# Mutating an antibody Fv against a MarR family regulator

The target is a DNA-binding MarR family transcriptional regulator from *Pseudorhizobium flavum*.

Target sequence: MPDDVRISGPVMLVLSALGATRNGICGNEILLTTGLDSGSLDPVLTQLERDGWVESDWEDIDPSELERPKRRLYALSDLGRSKTEQLLANLFQFAG

Starting Fv, numbered sequentially along each chain: VH: EVKLVESGGDLVKPGGSLKLSCAASGFEFDLHYMSWVRQTPDKRLEWVATINSDGSYTYYPDSVKGRFTISRDNAKNTLYLQIDSLKSEDTAIYFCARILGPISFDYWGQGTSVTVSS VL: DIVMTQSPATLSVTPGDRVSLSCRASQTVGEYLHWYQQKSHESPRLLIKFADTLDSGIPSRFSGSGSGSDFTLSINSVEPEDVGVYYCQNSYNGEFTFGGGTKLEIK

The two are predicted to dock like this:
Amino acid sequence: MPDDVRISGPVMLVLSALGATRNGICGNEILLTTGLDSGSLDPVLTQLERDGWVESDWEDIDPSELERPKRRLYALSDLGRSKTEQLLANLFQFAG
Amino acid sequence: EVKLVESGGDLVKPGGSLKLSCAASGFEFDLHYMSWVRQTPDKRLEWVATINSDGSYTYYPDSVKGRFTISRDNAKNTLYLQIDSLKSEDTAIYFCARILGPISFDYWGQGTSVTVSS
Amino acid sequence: DIVMTQSPATLSVTPGDRVSLSCRASQTVGEYLHWYQQKSHESPRLLIKFADTLDSGIPSRFSGSGSGSDFTLSINSVEPEDVGVYYCQNSYNGEFTFGGGTKLEIK
Repeated sequence: MPDDVRISGPVMLVLSALGATRNGICGNEILLTTGLDSGSLDPVLTQLERDGWVESDWEDIDPSELERPKRRLYALSDLGRSKTEQLLANLFQFAG
Repeated sequence: EVKLVESGGDLVKPGGSLKLSCAASGFEFDLHYMSWVRQTPDKRLEWVATINSDGSYTYYPDSVKGRFTISRDNAKNTLYLQIDSLKSEDTAIYFCARILGPISFDYWGQGTSVTVSS
Repeated sequence: DIVMTQSPATLSVTPGDRVSLSCRASQTVGEYLHWYQQKSHESPRLLIKFADTLDSGIPSRFSGSGSGSDFTLSINSVEPEDVGVYYCQNSYNGEFTFGGGTKLEIK
């Protein structure tokens, strides 16, 4: 199959990490979960957010109370969850 | 703290049936695909079933299709494998496995032993 | 079916050696290749996903390389705790097939 039919390993790892939780997770947790470096992660998150598969927002905390800055949290959108499920289903379709 | 505990393995006769269970804890069970993978006496590993997060889709290799049925109860955090029409080649240790990424098995239980013998 | 062939079947080494384990697929699997370690009396443990990405908590002495149909797992300085059987597994086209394993043992 042409390469454009398959999602890259980094993209699948990011989708899988985000799909494993209901809550948003920060970039450092995605790095730890996936094993990717930041150079591989950042382009993937940017593209997935542009495509509407990933949403991000600042965590809902008061940084003055926790003595740290707010972190950017990433999560799959409803579209991203649906598309991820379709990718997995297509993979098993070929195993038939 | 991810924990997967299999049970239900037994000695059974050819043509018999058996139901295996896997109790899951320490993670969001209803967000994960789950699988059964078996290890035969010669130490070979063989995937035998996968189920998606809500149980709406199940997947099997041809070698067990029609005889094996994977299911889950997300309210009880439990995965099941029904094995019918047992054959001697089904003798194995059966592992419950969690799927992460595009189908790598990131956590495995300790396994439950199934022996098919006359 | 995609057949995964691992070589050698057994590898006997001295601690500190650099070792390489081979996995060959009967057709291209792209980068959809994963490695597991199974120690005696234990369940398999995921080591490497997508050919070259270490799973969380795996020591940096392990590394993976390759794409397509030829893959290598390397241990740059073997330690006694690395004794066990190493399996490769493809996930291309949704049919998960494992290699026959390479047994790593200490001389």

All structures and outcomes here are computed predictions, and none has been tested at the bench.

## 1. H:Y33I, H:T50F, H:Y57H and L:Y32R

The first mutant combines H:Y33I, H:T50F, H:Y57H and L:Y32R, and is predicted to be deleterious relative to the starting Fv. (H: and L: mark the heavy and light chains; target residues carry no prefix.)

In CDR-H1, isoleucine keeps the contacts of H:Y33 with L88 and F92 but cannot hydrogen-bond to E85. In CDR-L1, arginine preserves the bond from L:Y32 to the I7 backbone but loses the packing against R6. H:F50 meets F92 as threonine did, and H:57 stays off the target. H:P102 gains L91, while L:G94 loses its backbone bond to that residue. The blame cannot be apportioned, and the starting Fv remains the template, the best design so far on which each mutant is built.

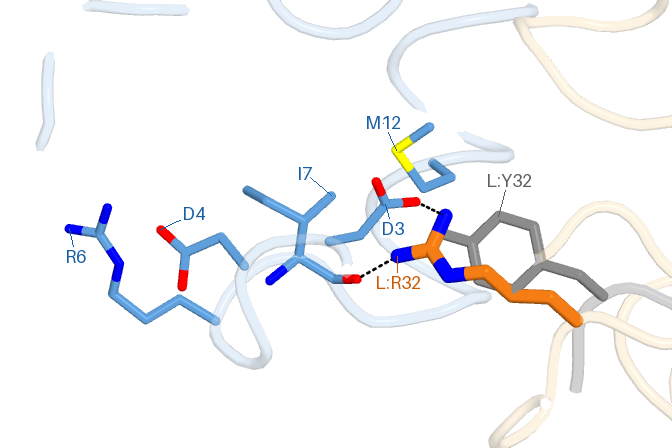
L:Y32R near R6, I7 and M12, with the old side chain in gray, the new one in orange and target residues in blue. Here and below, any dashes link polar atoms that lie close in one sampled model; a bond that most other predictions lack is treated as absent in the text.

## 2. L:Y32L

On its own, L:Y32L is predicted to be damaging. Tyrosine lies against R6 and bonds to the I7 backbone, whereas leucine makes no lasting contact. This site probably needs both reach and a polar tip, so the tyrosine stays.

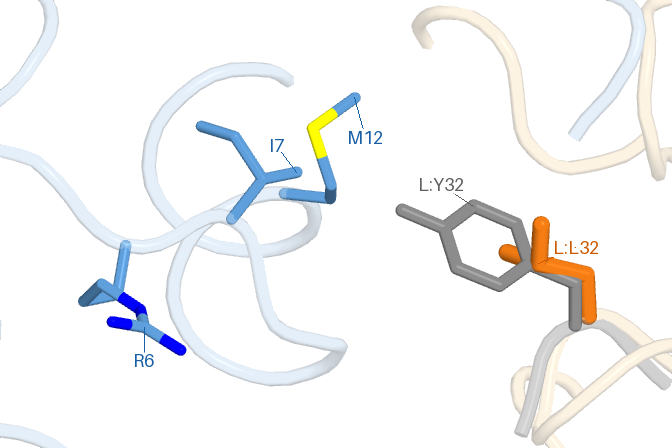
L:Y32L beside R6, I7 and M12.

## 3. H:T50N, H:I103R, L:L54E and L:E95Q

Together, H:T50N, H:I103R, L:L54E and L:E95Q are predicted to be severely deleterious, and the template stands. The mutant cannot be placed reliably on the target, so its contacts are unknown. Of the original residues, only H:T50 is well engaged, against F92. An arginine in CDR-H3 near the nonpolar M12, L91 and F92 could be costly, but that is conjecture.

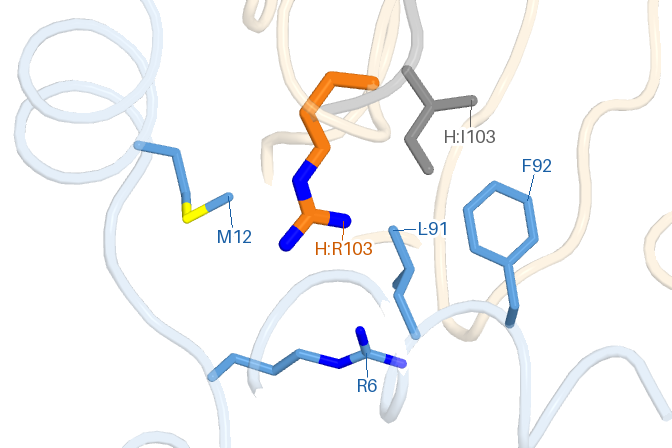
H:I103R near R6, M12, L91 and F92, with the mutant laid onto the template's pose.

## 4. H:N52L

H:N52L, in CDR-H2, is predicted to be damaging and is dropped. Asparagine only grazes E85, and leucine only grazes A89. Such faint contacts explain little, though a polar group may sit more comfortably beside the glutamate.

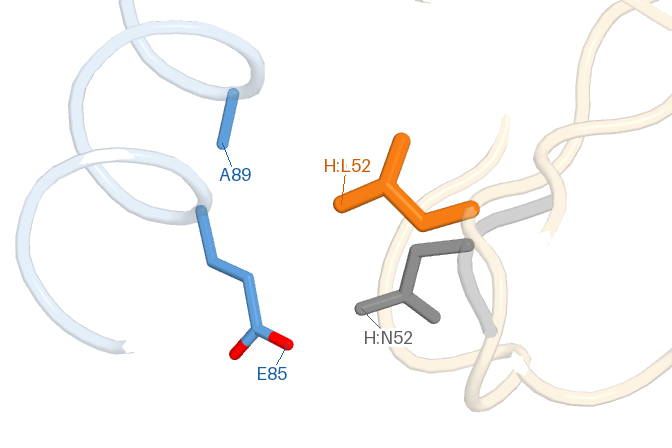
H:N52L near E85 and A89.

## 5. H:D30E

Lengthening a CDR-H1 acid with H:D30E is predicted to be deleterious. Aspartate forms a salt bridge with R22, in a target loop; glutamate has the same charge but fails to hold it. A new hydrogen bond from H:E28 to T21 does not make up the difference. The bridge seems to depend on side-chain length, and H:D30 is retained.

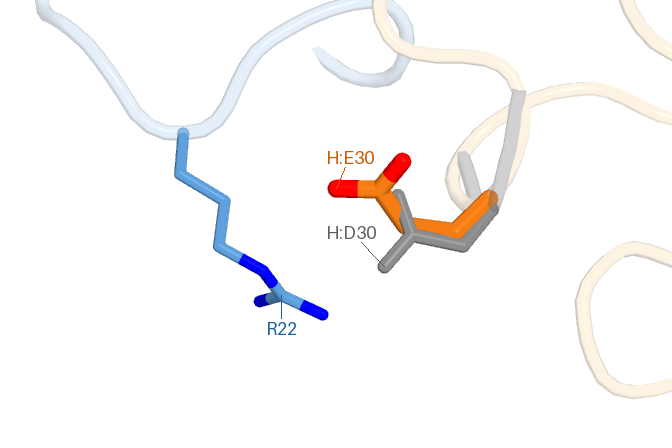
H:D30E beside R22.

## 6. H:Y59K

The CDR-H2 mutation H:Y59K is predicted to be neutral. The tyrosine's packing against F92 gives way to a hydrogen bond from lysine to the F92 backbone, while H:Y33 and H:Y57 pick up F94. It looks like an even trade, and the template is unchanged.

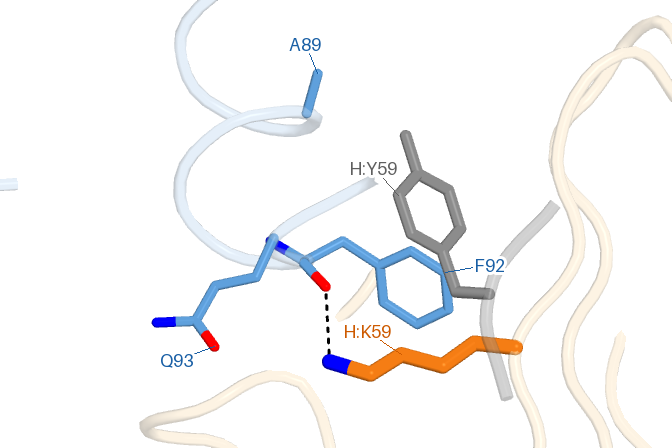
H:Y59K near A89, F92 and Q93.

## 7. H:Y57N

H:Y57N is predicted to be tolerated, with no gain to carry forward. Neither residue engages the target consistently, which suggests that this CDR-H2 ring contributes little.

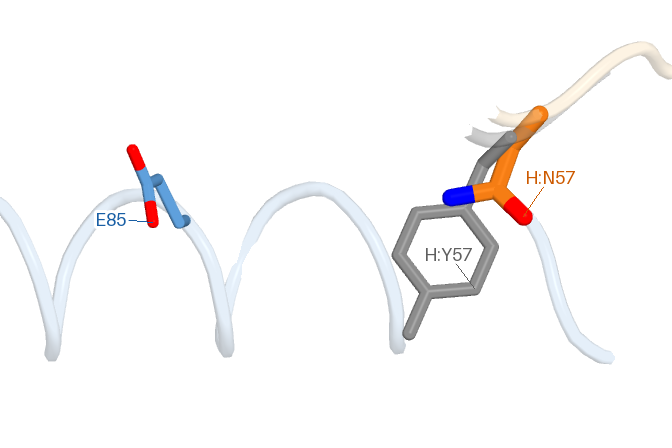
H:Y57N with E85 nearby.

## 8. L:T53E

Introducing a charge into CDR-L2 with L:T53E is predicted to be damaging. Threonine rests against L13 and G35. Glutamate keeps only L13, and the framework residue L:K49 loses its hydrogen bond to the T33 backbone. A carboxylate is probably a poor match for leucine and backbone carbonyls, and it may distract the lysine. Threonine stays.

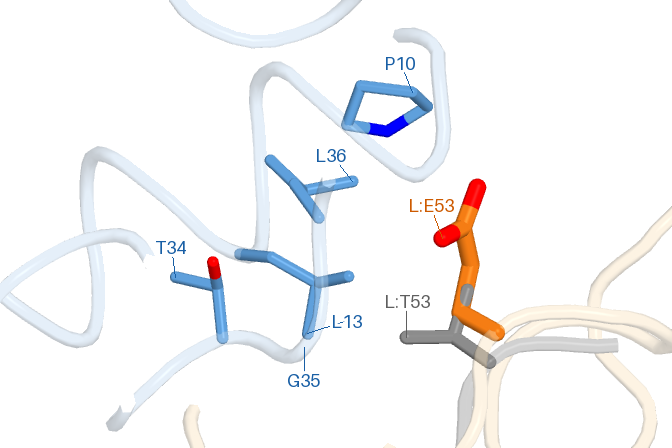
L:T53E among P10, L13, T34, G35 and L36.

## 9. H:E28D, H:H32Y, H:Y57G and L:N93T

The combination of H:E28D, H:H32Y, H:Y57G and L:N93T is predicted to be neutral and is not adopted. Most contacts survive: H:D28 still pairs with R22, H:Y32 takes over the packing against A20, and H:57 remains uninvolved. In CDR-L3, L:T93 keeps F94 but loses the backbone hydrogen bond to A95, while L:Y32 gains V5. Small gains and losses may be cancelling.

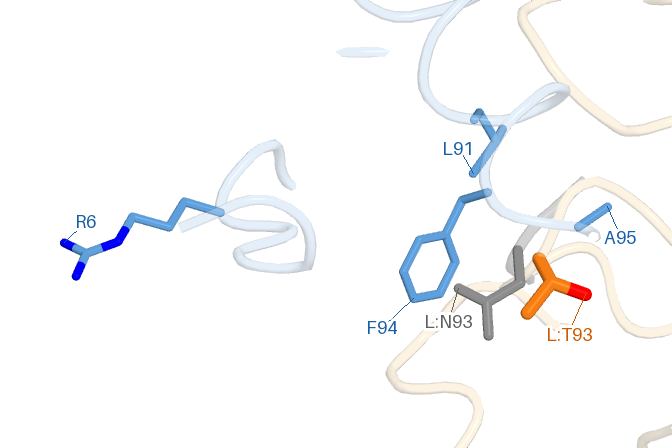
L:N93T near R6, L91, F94 and A95.

## 10. H:D30N, H:Y33F, H:I103P and L:S56N

A mutant carrying H:D30N, H:Y33F, H:I103P and L:S56N is predicted to be deleterious. Uncharged H:N30 lets go of R22. H:F33 lies against L88, A89 and F92 but lacks the hydroxyl that bonded to E85, which H:S53 now takes up. H:P103 gains L88 and L91, H:I99 gains F92, and L:56 still just brushes L32.

The extra packing does not rescue the mutant. The lost salt bridge is a reasonable suspect, given H:D30E, but is not isolated here. The template stands.

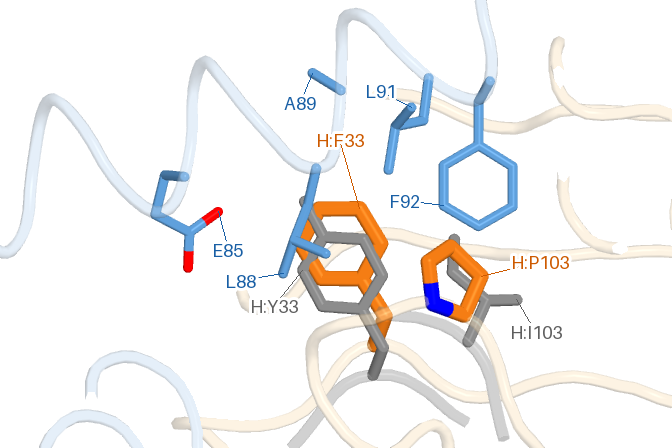
H:Y33F and H:I103P near E85, L88, A89, L91 and F92.

## 11. H:E28L, H:Y59W, L:Y32D and L:N93A

H:E28L, H:Y59W, L:Y32D and L:N93A together are predicted to be strongly damaging. Leucine cannot maintain the salt bridge of H:E28 with R22. L:D32 loses the I7 bond and only skims R6 and G9, and L:A93 gives up F94 and A95. H:W59 still reaches F92.

The whole Fv shifts: H:D30 and H:L31 leave R22, H:H32 moves from A20 to T33, H:Y33 meets S16, and H:S53 meets A20. Weakening several anchors at once probably unseats it. None of these mutations is kept.

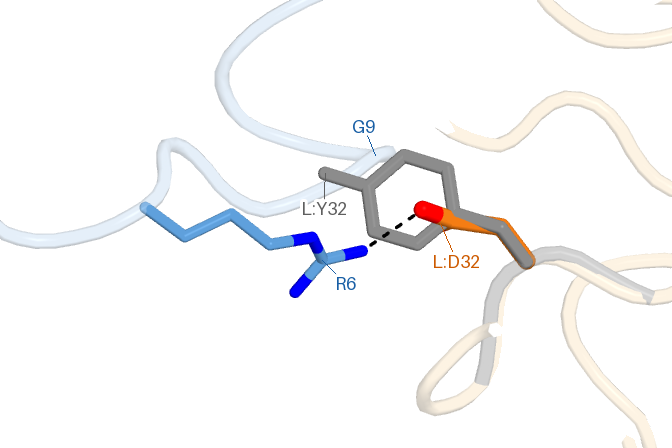
L:Y32D near R6 and G9, with the template laid onto the mutant's pose.

## 12. H:P102G

In CDR-H3, H:P102G is predicted to be beneficial. Proline only brushes L91, and glycine only brushes L88 and F92, so direct contacts do not account for the gain. Removing the ring may relieve crowding or let the loop settle into a better conformation. This mutant becomes the template.

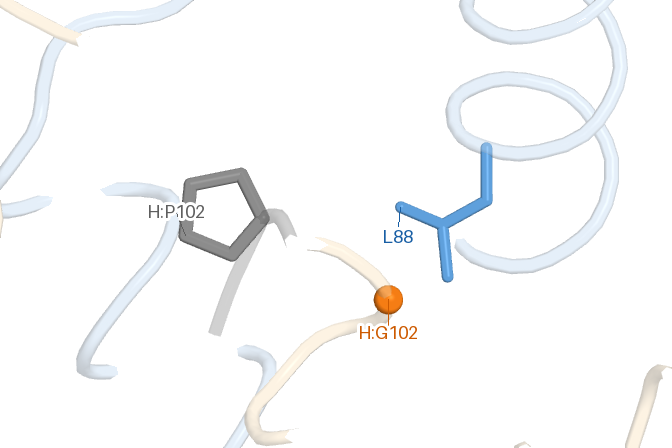
H:P102G near L88, with the previous binder laid onto the new pose.

## 13. L:F50Y

Adding a hydroxyl with L:F50Y is predicted to be deleterious. Both rings lie against G9, M12 and L13 on a target helix, so the contacts give no clear reason. The hydroxyl may be awkward to accommodate on this nonpolar patch. Phenylalanine stays.

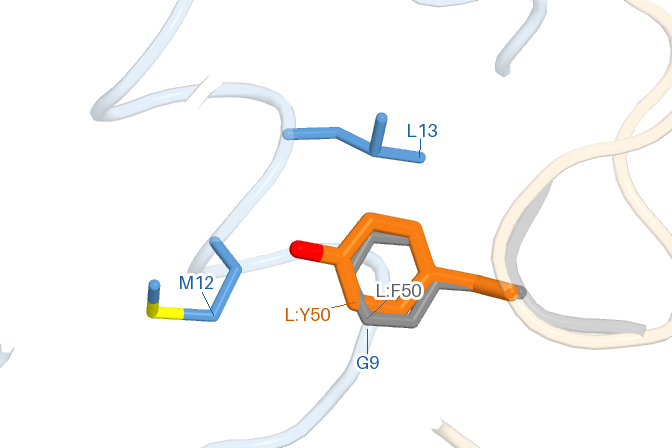
L:F50Y against G9, M12 and L13.

## 14. H:G102W

H:G102W is predicted to be damaging. Where glycine hardly meets the target, tryptophan reaches M12, L15, S16, T84 and L88. However, H:L100 loses S16, and L:K49 loses its bond to the T33 backbone. The indole seems to win its contacts by displacing others. Glycine, which outperforms both proline and tryptophan, is retained.

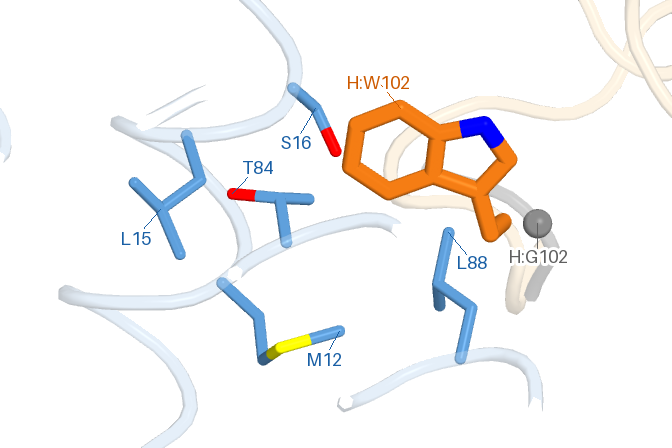
H:G102W among M12, L15, S16, T84 and L88.

## 15. H:L100F

Elsewhere in CDR-H3, H:L100F is predicted to be advantageous. Leucine touches only S16, while phenylalanine spreads across L13, S16 and A17 and reaches T33 on another helix. The flat ring probably fills space that leucine leaves open.

Around it, L:E31 gains S8, L:Y32 gains L91, and L:S56 bonds to the L32 backbone. In exchange, H:I103 loses M12, L:K49 loses T34, and L:N93 loses its backbone bond to A95. H:F100 joins H:G102 in the template.

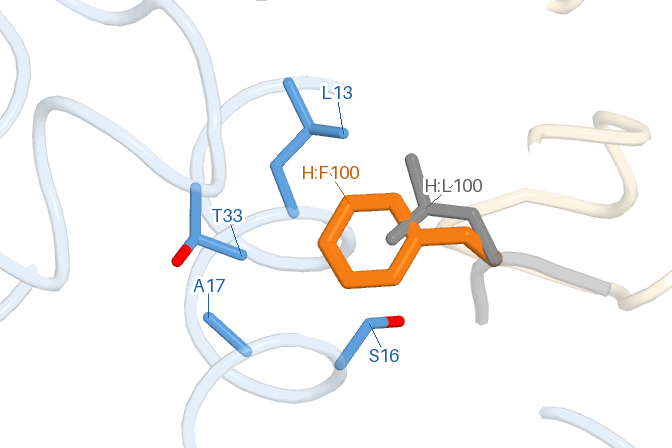
H:L100F against L13, S16, A17 and T33.

## 16. H:Y59H

H:Y59H is predicted to be deleterious and is discarded. Histidine fails to keep the tyrosine's contact with F92, and L:E31 slips off S8. Lysine was tolerated on the earlier template while bonding to the F92 backbone, so a hold on F92 may matter more than aromaticity.

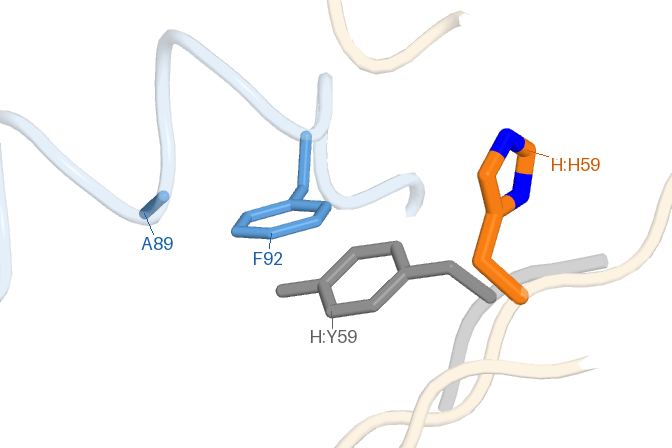
H:Y59H near A89 and F92.

## 17. H:Y33W, H:Y57G, L:D55Q and L:F96L

Combining H:Y33W, H:Y57G, L:D55Q and L:F96L is predicted to be beneficial. Tryptophan keeps the hydrogen bond to E85 and the packing against E85, L88 and F92, and extends to A89. Unlike isoleucine or phenylalanine, it offers a donor as well as nonpolar surface. H:S53 also bonds to E85, while L:S56 loses its bond to L32.

L:L96 meets F92 as phenylalanine did, and H:57 and L:55 stay off the target. H:W33 is a plausible source of the gain, but no mutant isolates it. All four mutations are carried forward.

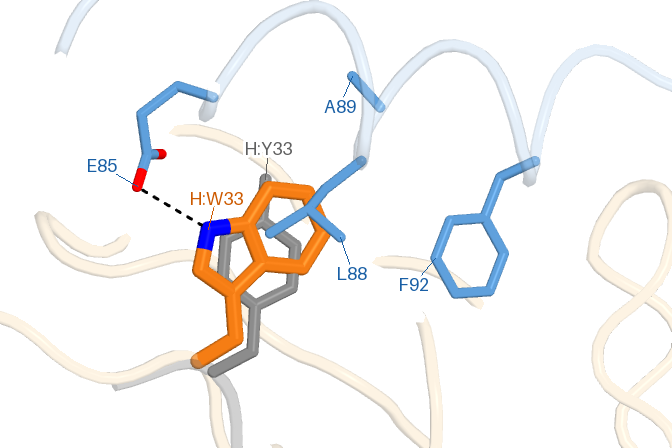
H:Y33W against E85, L88, A89 and F92.

## The final design

The best design carries H:Y33W, H:Y57G, H:L100F, H:P102G, L:D55Q and L:F96L. It is predicted to be far better than the starting Fv, with a confidently modelled interface.

Final Fv: VH: EVKLVESGGDLVKPGGSLKLSCAASGFEFDLHWMSWVRQTPDKRLEWVATINSDGSGTYYPDSVKGRFTISRDNAKNTLYLQIDSLKSEDTAIYFCARIFGGISFDYWGQGTSVTVSS VL: DIVMTQSPATLSVTPGDRVSLSCRASQTVGEYLHWYQQKSHESPRLLIKFADTLQSGIPSRFSGSGSGSDFTLSINSVEPEDVGVYYCQNSYNGELTFGGGTKLEIK

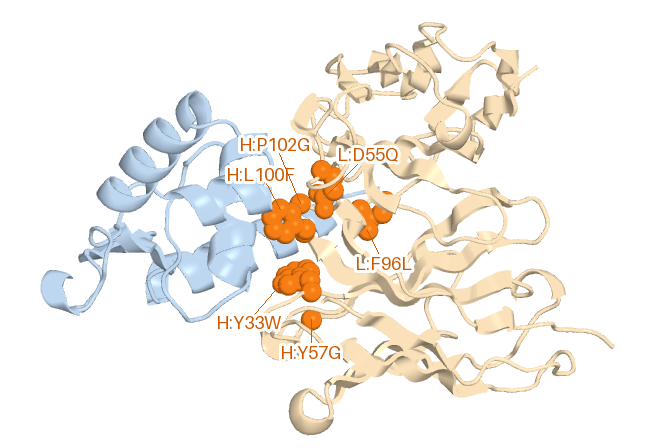
The final complex, with the target in pale blue, the binder in pale orange and side chains that differ from the start as orange spheres.

## What this target wants

The predictions favor nonpolar cover for two helical surfaces. On the first, H:F100 spans L13, S16 and A17, plain phenylalanine at L:50 covers G9, M12 and L13, and the small, uncharged L:T53 fits against L13 and G35. On the second, F92 is surrounded by H:W33, H:W47, H:T50, H:Y59, H:I103 and L:L96. An aromatic hydrogen-bond donor at H:33 appears to suit both this surface and E85, although it was only varied in combinations.

Polar anchors complete the modelled interface. R22 takes an acid at H:28 and, more specifically, aspartate at H:30. H:S53 bonds to E85, L:Y32 and L:K49 bond to target backbone, and the backbones of H:G101 and L:G94 hold S16 and L91. Glycine is favored at H:102, while H:57 seems permissive.

The predictions argue against bulk at H:102, a hydroxyl on the L:50 ring, glutamate at L:53 or H:30, leucine at H:52 or L:32, and histidine at H:59. Extra contacts seem to help only when the neighboring anchors largely stay in place.